Tuning a nanobody against a Mycoplasmoides thioredoxin family protein

The target protein: MSGFKLIKLSELEKILDDTSQPLDKPLVVLFKWEKCGVCTVNVPIIEKLLSSPEVIGTTYNYWIDVDKEDIWEEDQNNPRWQITVAPTYHVYDKNRKLVFEHRAFLSLEILKDVIQKQI

The starting nanobody: QVQLQESGGGLVQAGGSLKLSCTASGLISDIKTMGWFRQIARKKREFVASIDTEYGITNYLDSVKGRFIISRDDAKNTLYLQMNSLKPEDTAVYYCAASMVLSTDGLAIAFDYWGQGTQVTVSS

Backbone model:
């Protein structure tokens, strides 16, 4: 699958909190909700990168529904995931360490460079 | 194991300028984002400006845009904040900060390393 796969926050946390062995690929995680205006422009561009010959298959690509998971910063209900803007992009390396973040519109060239440094 | 040392603070009249410096030492090759924060007495630290070490993308607090300029000298491992057109409201302790996370928006990450701060006082 070349695009972002919707997962529950609990599944993302299980992936990130499992320290038994390195991941075989880095993670690209997108935080958004379905009606996000900037996302409707930006996310298709990013998904085209993720399906490109240089990148396809080199990362796990997930998205989290910020509304359904109730992780907006203003709610203060989940101090781990205080999201302030959608889209928000994270990249985690194979050791599950956060190595990149960006809020709002993300340049595909920046993300491509970040991914290539992690594979 | 990154140490940050600020300098350049002081007393200046409103409308004046100051240039803050922050020299990084230790395991500096892993620093991906640097920034300036300020703290007015009894308030939370406030983001002022940031710059990333990969792309040089800068971000600013809206109230300082056009007056403050963040920059880096990679050869000296030094971060700068040029502060122009200073106002009494800019009076604060200014802190240098660094992170190992590459952030091109500067606002969404926790900074791991902090300097001790330098006082800037703007008299009216």
């Amino acid at each position: 699958m070349s695009g972002f796969k919707l997962i529950k926050l609990s599944e993302l946390e299980k992936i990130l909190d499992d320290t038994s062995q390195p991941l075989d690929k880095p993670l690209v995680v997108l935080f958004k909700w379905e009606k996000c205006g900037v996302c409707t422009v930006n996310v298709p561009i990013i998904e085209k990168l993720l399906s490109s010959p240089e990148v396809i298959g080199t990362t796990y690509n997930y998205w989290i529904d910020v509304d359904k998971e109730d992780i907006w910063e203003e709610d203060q209900n989940n101090p781990r995931w205080q999201i302030t803007v959608a889209p928000t992009y994270h990249v985690y390396d194979k050791n599950r360490k956060l190595v990149f973040e960006h809020r709002a519109f993300l340049s595909l060239e920046i993300l491509k460079d970040v991914i290539q440094k992690q594979i | 194991q990154v140490q940050l040392q600020e300098s350049g603070g002081g007393l200046v009249q409103a409308g004046g300028s100051l240039k803050l410096s922050c020299t990084a030492s230790g395991l500096i090759s892993d620093i991906k984002t640097m920034g300036w924060f300020r703290q007015i007495a009894r308030k939370k630290r406030e983001f002022v400006a940031s710059i990333d070490t990969e792309y040089g993308i800068t971000n600013y607090l809206d109230s300082v845009k056009g007056r403050f300029i963040i920059s880096r000298d990679d050869a000296k491992n030094t971060l700068y904040l040029q502060m122009n057109s200073l106002k009494p409201e800019d009076t604060a302790v200014y802190y240098c900060a660094a992170s190992m996370v590459l952030s091109t928006d500067g606002l969404a990450i926790a900074f791991d390393y902090w300097g001790q701060g330098t006082q800037v006082t703007v008299s009216s």

The site centers on a target strand running from Val99 to Arg103, with Leu98 just before it and a nearby helix carrying Ile110, Asp113, Val114 and Lys117. The binder's CDR3 lies along the strand, while its CDR2 meets the helix. Both chains are numbered sequentially, without an antibody numbering scheme.

All structures and binding outcomes here are computed, not measured. Each variant mutates the binder and is compared with the template, the best design up to that point.

Would Y55V with D105F count as affinity maturation?

Result: No, predicted affinity erodes, and the template stays. In CDR2, Tyr55 rests on target Ile110 and hydrogen bonds to target Asp113. In CDR3, Asp105 forms a salt bridge with target Arg103. Valine and phenylalanine can supply neither polar interaction, but the variant has no reliable pose, and the two effects cannot be separated.

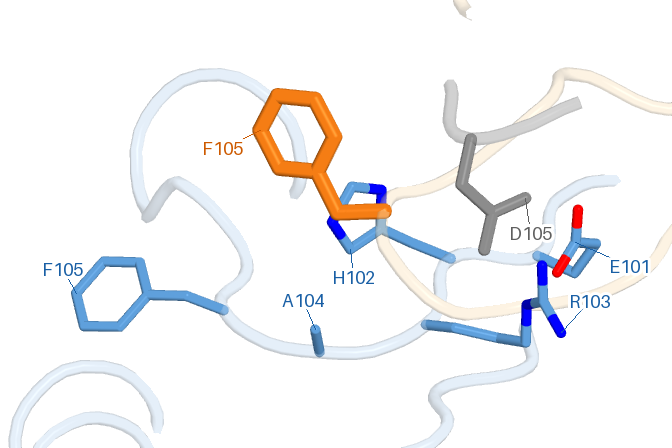
D105F laid onto the earlier pose near target Glu101, His102 and Arg103, with the old side chain gray, the new one orange and the target blue. Dashes in these pictures mark polar contacts in a single prediction; the discussion ignores those that don't recur across predictions.

Claim: the T104N variant and the template bind about equally. True or false?

Result: False; the variant is predicted to bind better and becomes the template. Thr104 in CDR3 hydrogen bonds to target His102. Asparagine keeps that bond, packs against the histidine, pairs its backbone with target Glu101 and bonds to the backbone of target Arg103. Its longer reach probably helps. Next door, binder Asp105 gives up its contacts with His102 and the Arg103 backbone, but also escapes the like charge of Glu101.

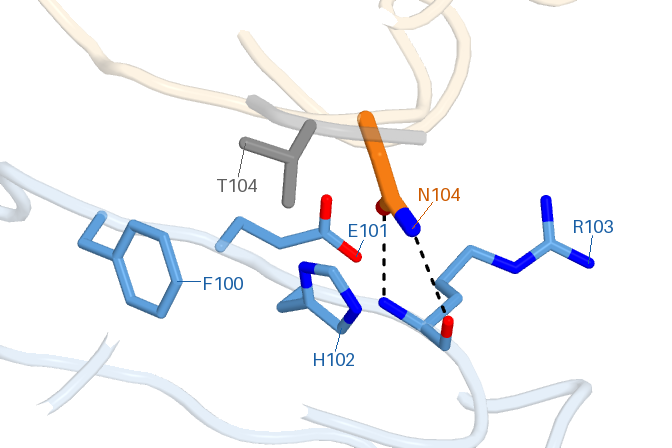
T104N beside target Glu101, His102 and Arg103.

So if I introduce V101I, does binding go down?

Result: No, predicted binding holds steady, and valine stays. Either side chain at this CDR3 position lies against target Leu98 and Phe100. The extra carbon finds no new partner.

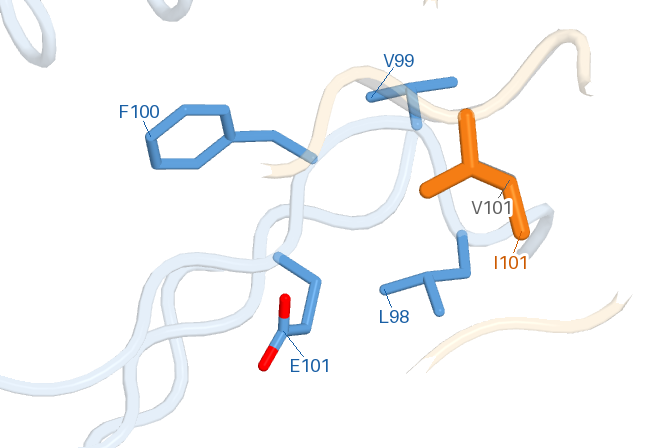
V101I with target Leu98, Val99 and Phe100.

What is the call on I109G: keep, cut or indifferent?

Result: Cut; predicted binding worsens sharply. Ile109 in CDR3 leans on target Glu101, and with glycine the model finds no dependable pose. Removing the side chain sacrifices that packing and may also leave the loop too flexible.

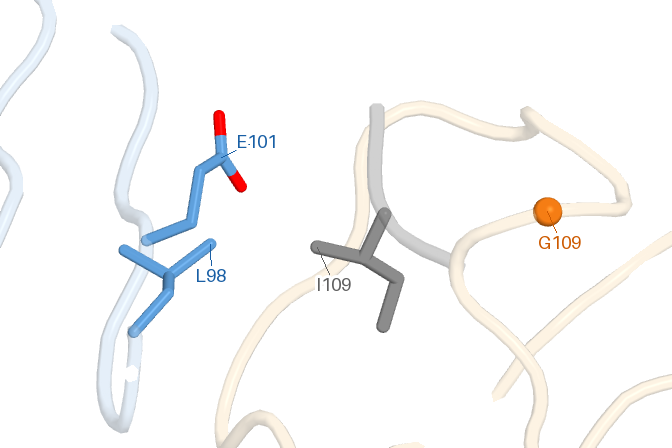
I109G laid onto the earlier pose, near target Leu98 and Glu101.

Plainly put, does L107S help or harm binding?

Result: Neither, really, in the prediction, so leucine remains. Leu107 in CDR3 touches target Arg103 in the starting design but has no persistent contact in this template. Serine has none either, which would explain why a switch from greasy to polar matters so little.

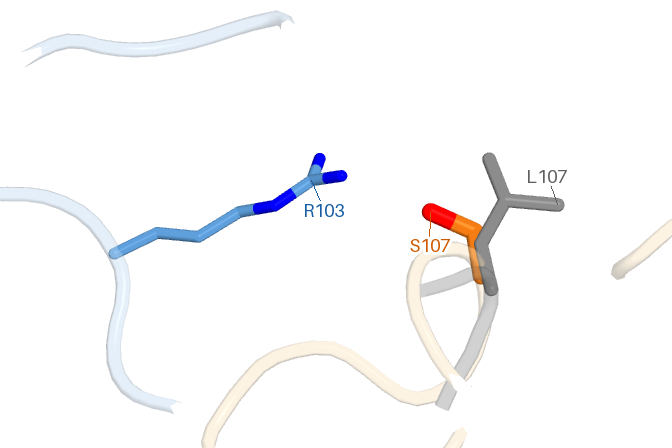
L107S near target Arg103.

Does G106Y together with A110R mature affinity?

Result: No, predicted affinity falls steeply, and the pair is dropped. Neither Gly106 nor Ala110 in CDR3 has a stable contact with the target, and the variant cannot be placed with confidence, so contacts do not explain the loss. The loop may need glycine's flexibility, but either bulky newcomer could be responsible.

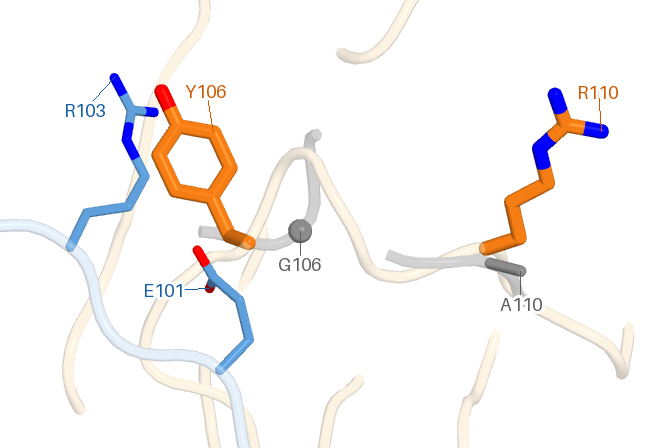
G106Y and A110R laid onto the earlier pose, near target Glu101 and Arg103.

True or false: L102P with A108F binds about as well as the template?

Result: False; predicted binding is far worse, and the template stands. Binder Leu102 pairs its backbone with target Val99 and Glu101 and packs against target Phe100, while binder Ala108 only grazes Glu101. Proline has no backbone NH to donate, so it could break the pairing, and phenylalanine could crowd the loop. No trustworthy pose emerges, and neither mutation can be singled out.

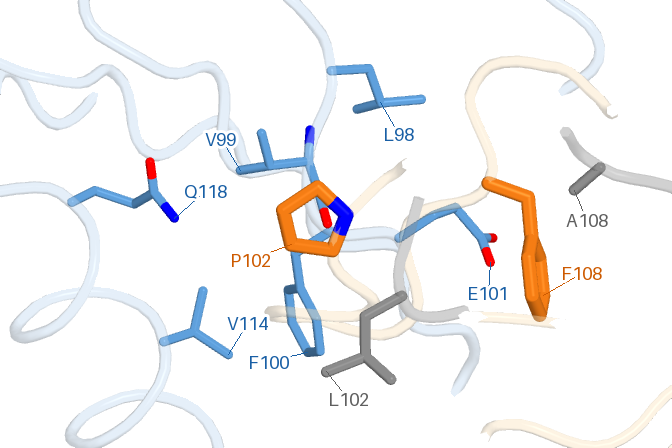
L102P and A108F laid onto the earlier pose, near target Val99, Phe100 and Glu101.

If I make A108S, does binding drop?

Result: No, it is predicted to stay level, and alanine is retained. Serine turns a glancing contact with target Glu101 into a hydrogen bond. A new bond need not be a gain, perhaps because both groups must give up water to form it.

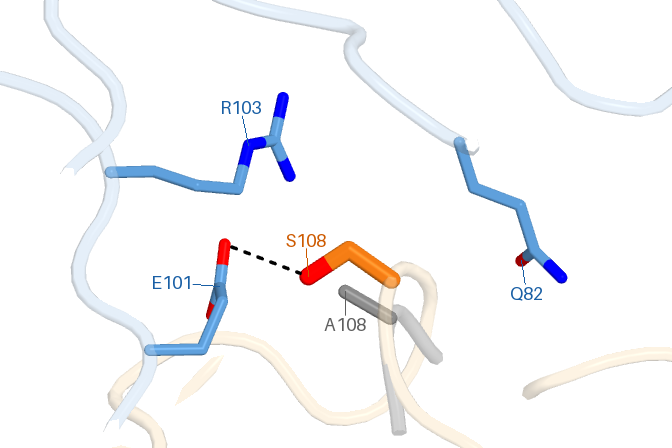
A108S with target Gln82, Glu101 and Arg103.

Keep, cut or indifferent on E54R plus L102I?

Result: Cut; modelled binding worsens. Glu54 in CDR2 forms a salt bridge with target Lys117 while sitting close to the negative target Asp113. Arginine reverses the arrangement, bridging to Asp113 but pressing against the positive Lys117. Binder Ile102 retains leucine's backbone pairing and its contact with target Phe100. The charge reversal is the more visible change, though this pair alone cannot assign the loss.

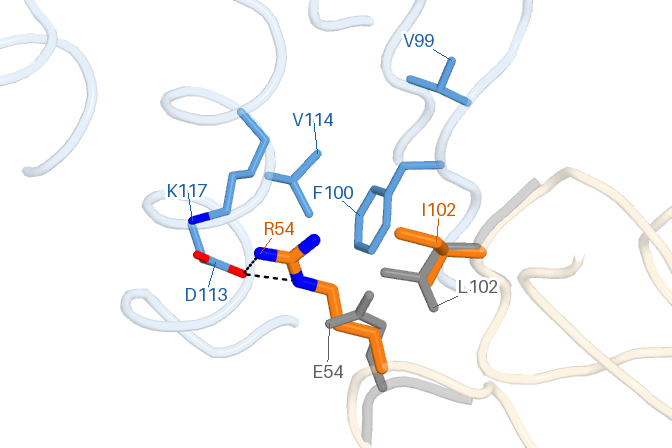
E54R and L102I with target Phe100, Asp113 and Lys117.

Does Y55F help or harm?

Result: It harms predicted binding, so tyrosine stays. Phenylalanine still lies against target Ile110 and touches target Asp113, but it cannot hydrogen bond to the aspartate. Since only the hydroxyl is removed, that bond probably matters.

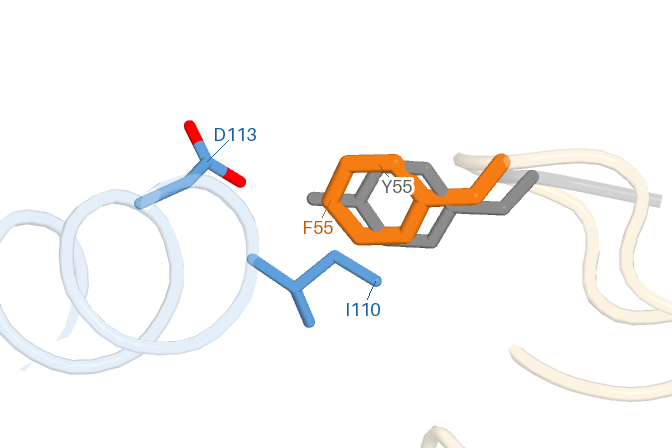
Y55F against target Ile110 and Asp113.

Would D105S be an affinity-maturing change?

Result: Yes, predicted affinity improves, and this is the new template. Asp105 trades its salt bridge with target Arg103 for serine's hydrogen bonds to both Arg103 and target Glu101, and packing on the arginine survives. Binder Leu107 also regains contact with Arg103. Between oppositely charged target residues, a neutral hydroxyl seems to fit better because it can partner either one.

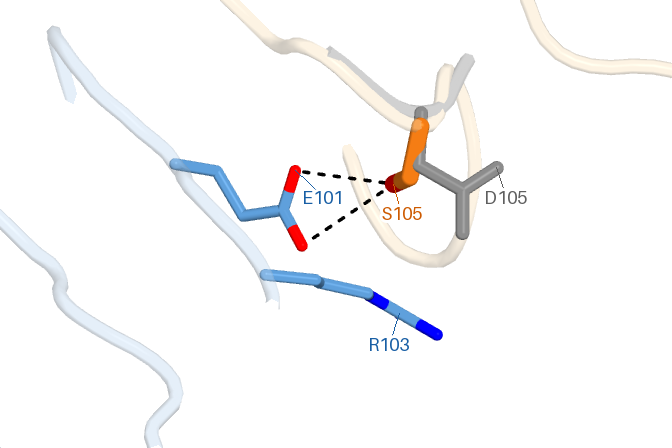
D105S with target Glu101 and Arg103.

Claim: Y55L leaves binding about where it is. True or false?

Result: False; binding is predicted to be much worse, and the mutation is discarded. Leucine lacks both the ring that covers target Ile110 and the hydroxyl that reaches target Asp113, and no convincing pose is found. Its steeper fall compared with phenylalanine suggests that the ring contributes too.

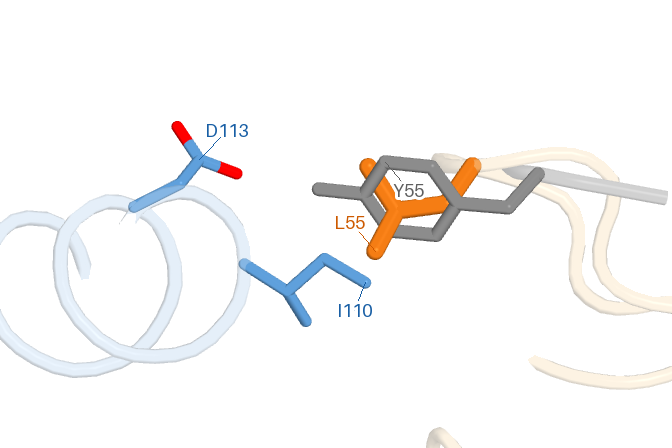
Y55L near target Ile110 and Asp113.

So if I introduce S103K, does binding go down?

Result: Yes, predicted binding drops heavily, and the template is unchanged. Binder Ser103 hydrogen bonds to target Glu101. Lysine might seem a natural partner for that acid, yet the variant has no reliable pose. A long side chain may not fit where CDR3 runs so close to the strand.

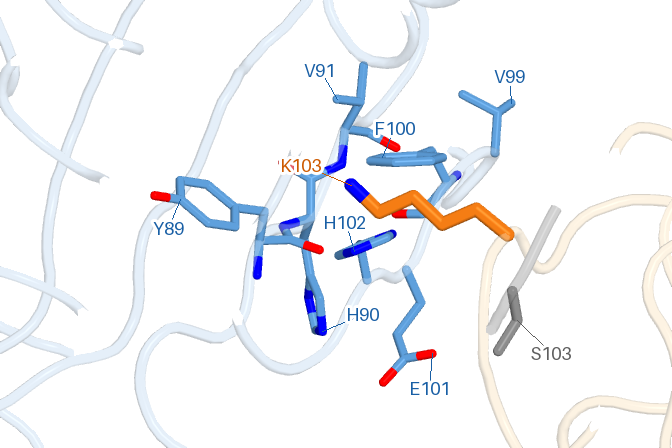
S103K laid onto the earlier pose, near target His90, Glu101 and His102.

What is the call on L102I alone?

Result: Keep; predicted binding improves, making this the template. Like leucine, isoleucine pairs with the backbone of target Val99 and Glu101 and packs against target Phe100, but the pose shifts. Binder Tyr55 now also packs against target Asp113 and Val114, and binder Ile57 reaches target His102. In exchange, binder Ser105 loses its hydrogen bond to target Arg103, and binder Leu107 and Ile109 lose their packing.

Isoleucine branches close to the backbone and favors an extended strand, which may reseat the binder. The gain also points to E54R as the liability in the earlier pair, although the template has changed since then.

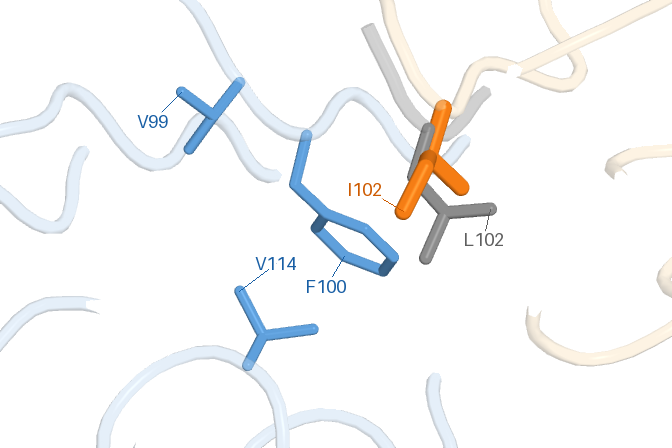
L102I with target Val99, Phe100 and Val114.

In the shifted pose, does V101I help or harm?

Result: Neither; predicted binding is again flat, and valine stays. Both residues now rest on target Leu98 and Val99, so this hydrophobic patch appears content with either size.

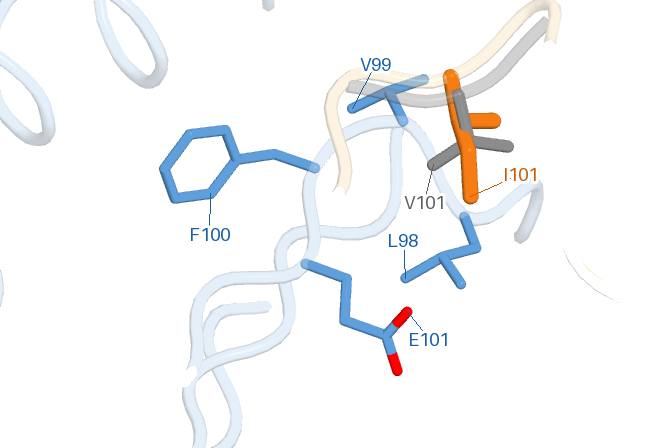
V101I with target Leu98, Val99 and Phe100.

Would N104T mature affinity on this template?

Result: No, predicted affinity erodes badly, and asparagine stays. Threonine keeps the backbone pairing with target Glu101 and hydrogen bonds to target His102, but loses asparagine's packing on His102 and Arg103 and its bond to the Arg103 backbone. Binder Ile57 also leaves His102. New packing by binder Ser103 on Glu101 and binder Leu107 on Arg103 apparently cannot compensate.

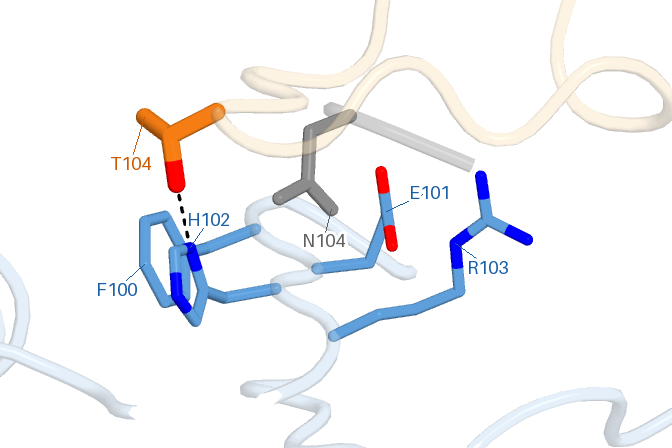
N104T beside target Glu101, His102 and Arg103.

Claim: S103T with A110R binds about the same as the template. True or false?

Result: False; the variant is predicted to bind better, and both mutations enter the template. Binder Thr103 keeps serine's hydrogen bond to target Glu101 and adds packing against it. Where alanine had no lasting contact, binder Arg110 lies against target Leu98 and Glu101 and forms a salt bridge with the glutamate.

Both changes plausibly help, but neither is tested alone. Arginine is evidently tolerated here, which casts suspicion on G106Y in the earlier pairing without settling the matter.

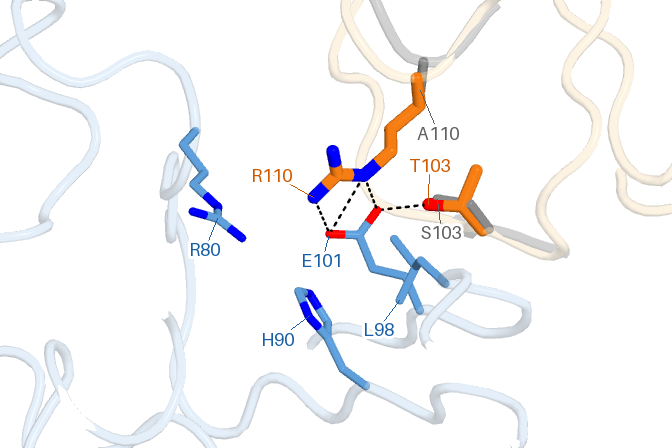
S103T and A110R with target His90, Leu98 and Glu101.

If I now introduce N104T, does binding go down?

Result: Yes, predicted binding plunges, and the template is kept. Asn104 still pairs with the backbone of target Glu101, packs against target His102 and Arg103, and bonds to the Arg103 backbone. With threonine, no credible pose is found. Asparagine's reach along the strand seems to matter in each background tested.

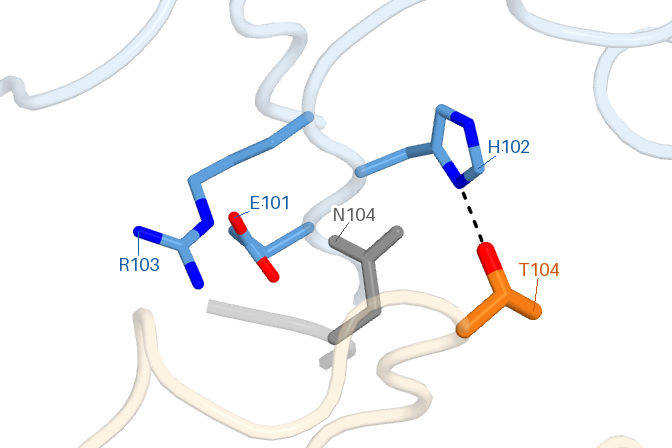
N104T near target Glu101, His102 and Arg103.

The best design carries L102I, S103T, T104N, D105S and A110R. It is predicted to bind far better than the starting nanobody, with a confidently modelled interface.

Its sequence: QVQLQESGGGLVQAGGSLKLSCTASGLISDIKTMGWFRQIARKKREFVASIDTEYGITNYLDSVKGRFIISRDDAKNTLYLQMNSLKPEDTAVYYCAASMVITNSGLAIRFDYWGQGTQVTVSS

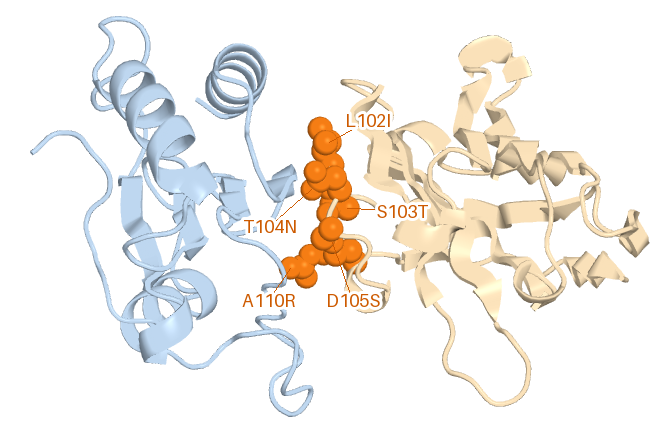
The final complex, with the target pale blue, the binder pale orange and the side chains that differ from the start shown as orange spheres.

The predictions favor a CDR3 that pairs backbone to backbone with the target's Val99 to Arg103 strand. At binder position 102 they prefer isoleucine, packed against target Phe100, and at 104 asparagine, reaching target His102 and Arg103. Binder position 101 takes valine or isoleucine equally well beside target Leu98.

Target Glu101 is the polar hub. The favored arrangement offers it small hydroxyl side chains from binder positions 103 and 105 and an arginine from 110, though Thr103 and Arg110 are supported only as a pair. On the helix, the predictions favor binder Tyr55, with its ring on target Ile110 and its hydroxyl on target Asp113, and probably an acid at binder position 54 facing target Lys117.

They argue against replacing binder Tyr55 with a purely hydrophobic residue, and against lysine at 103, threonine at 104 or glycine at 109. Proline at 102, arginine at 54 and aromatics at 105, 106 or 108 appear only in losing pairs, so they are suspects rather than established liabilities. Serine at 107 or 108 makes little predicted difference.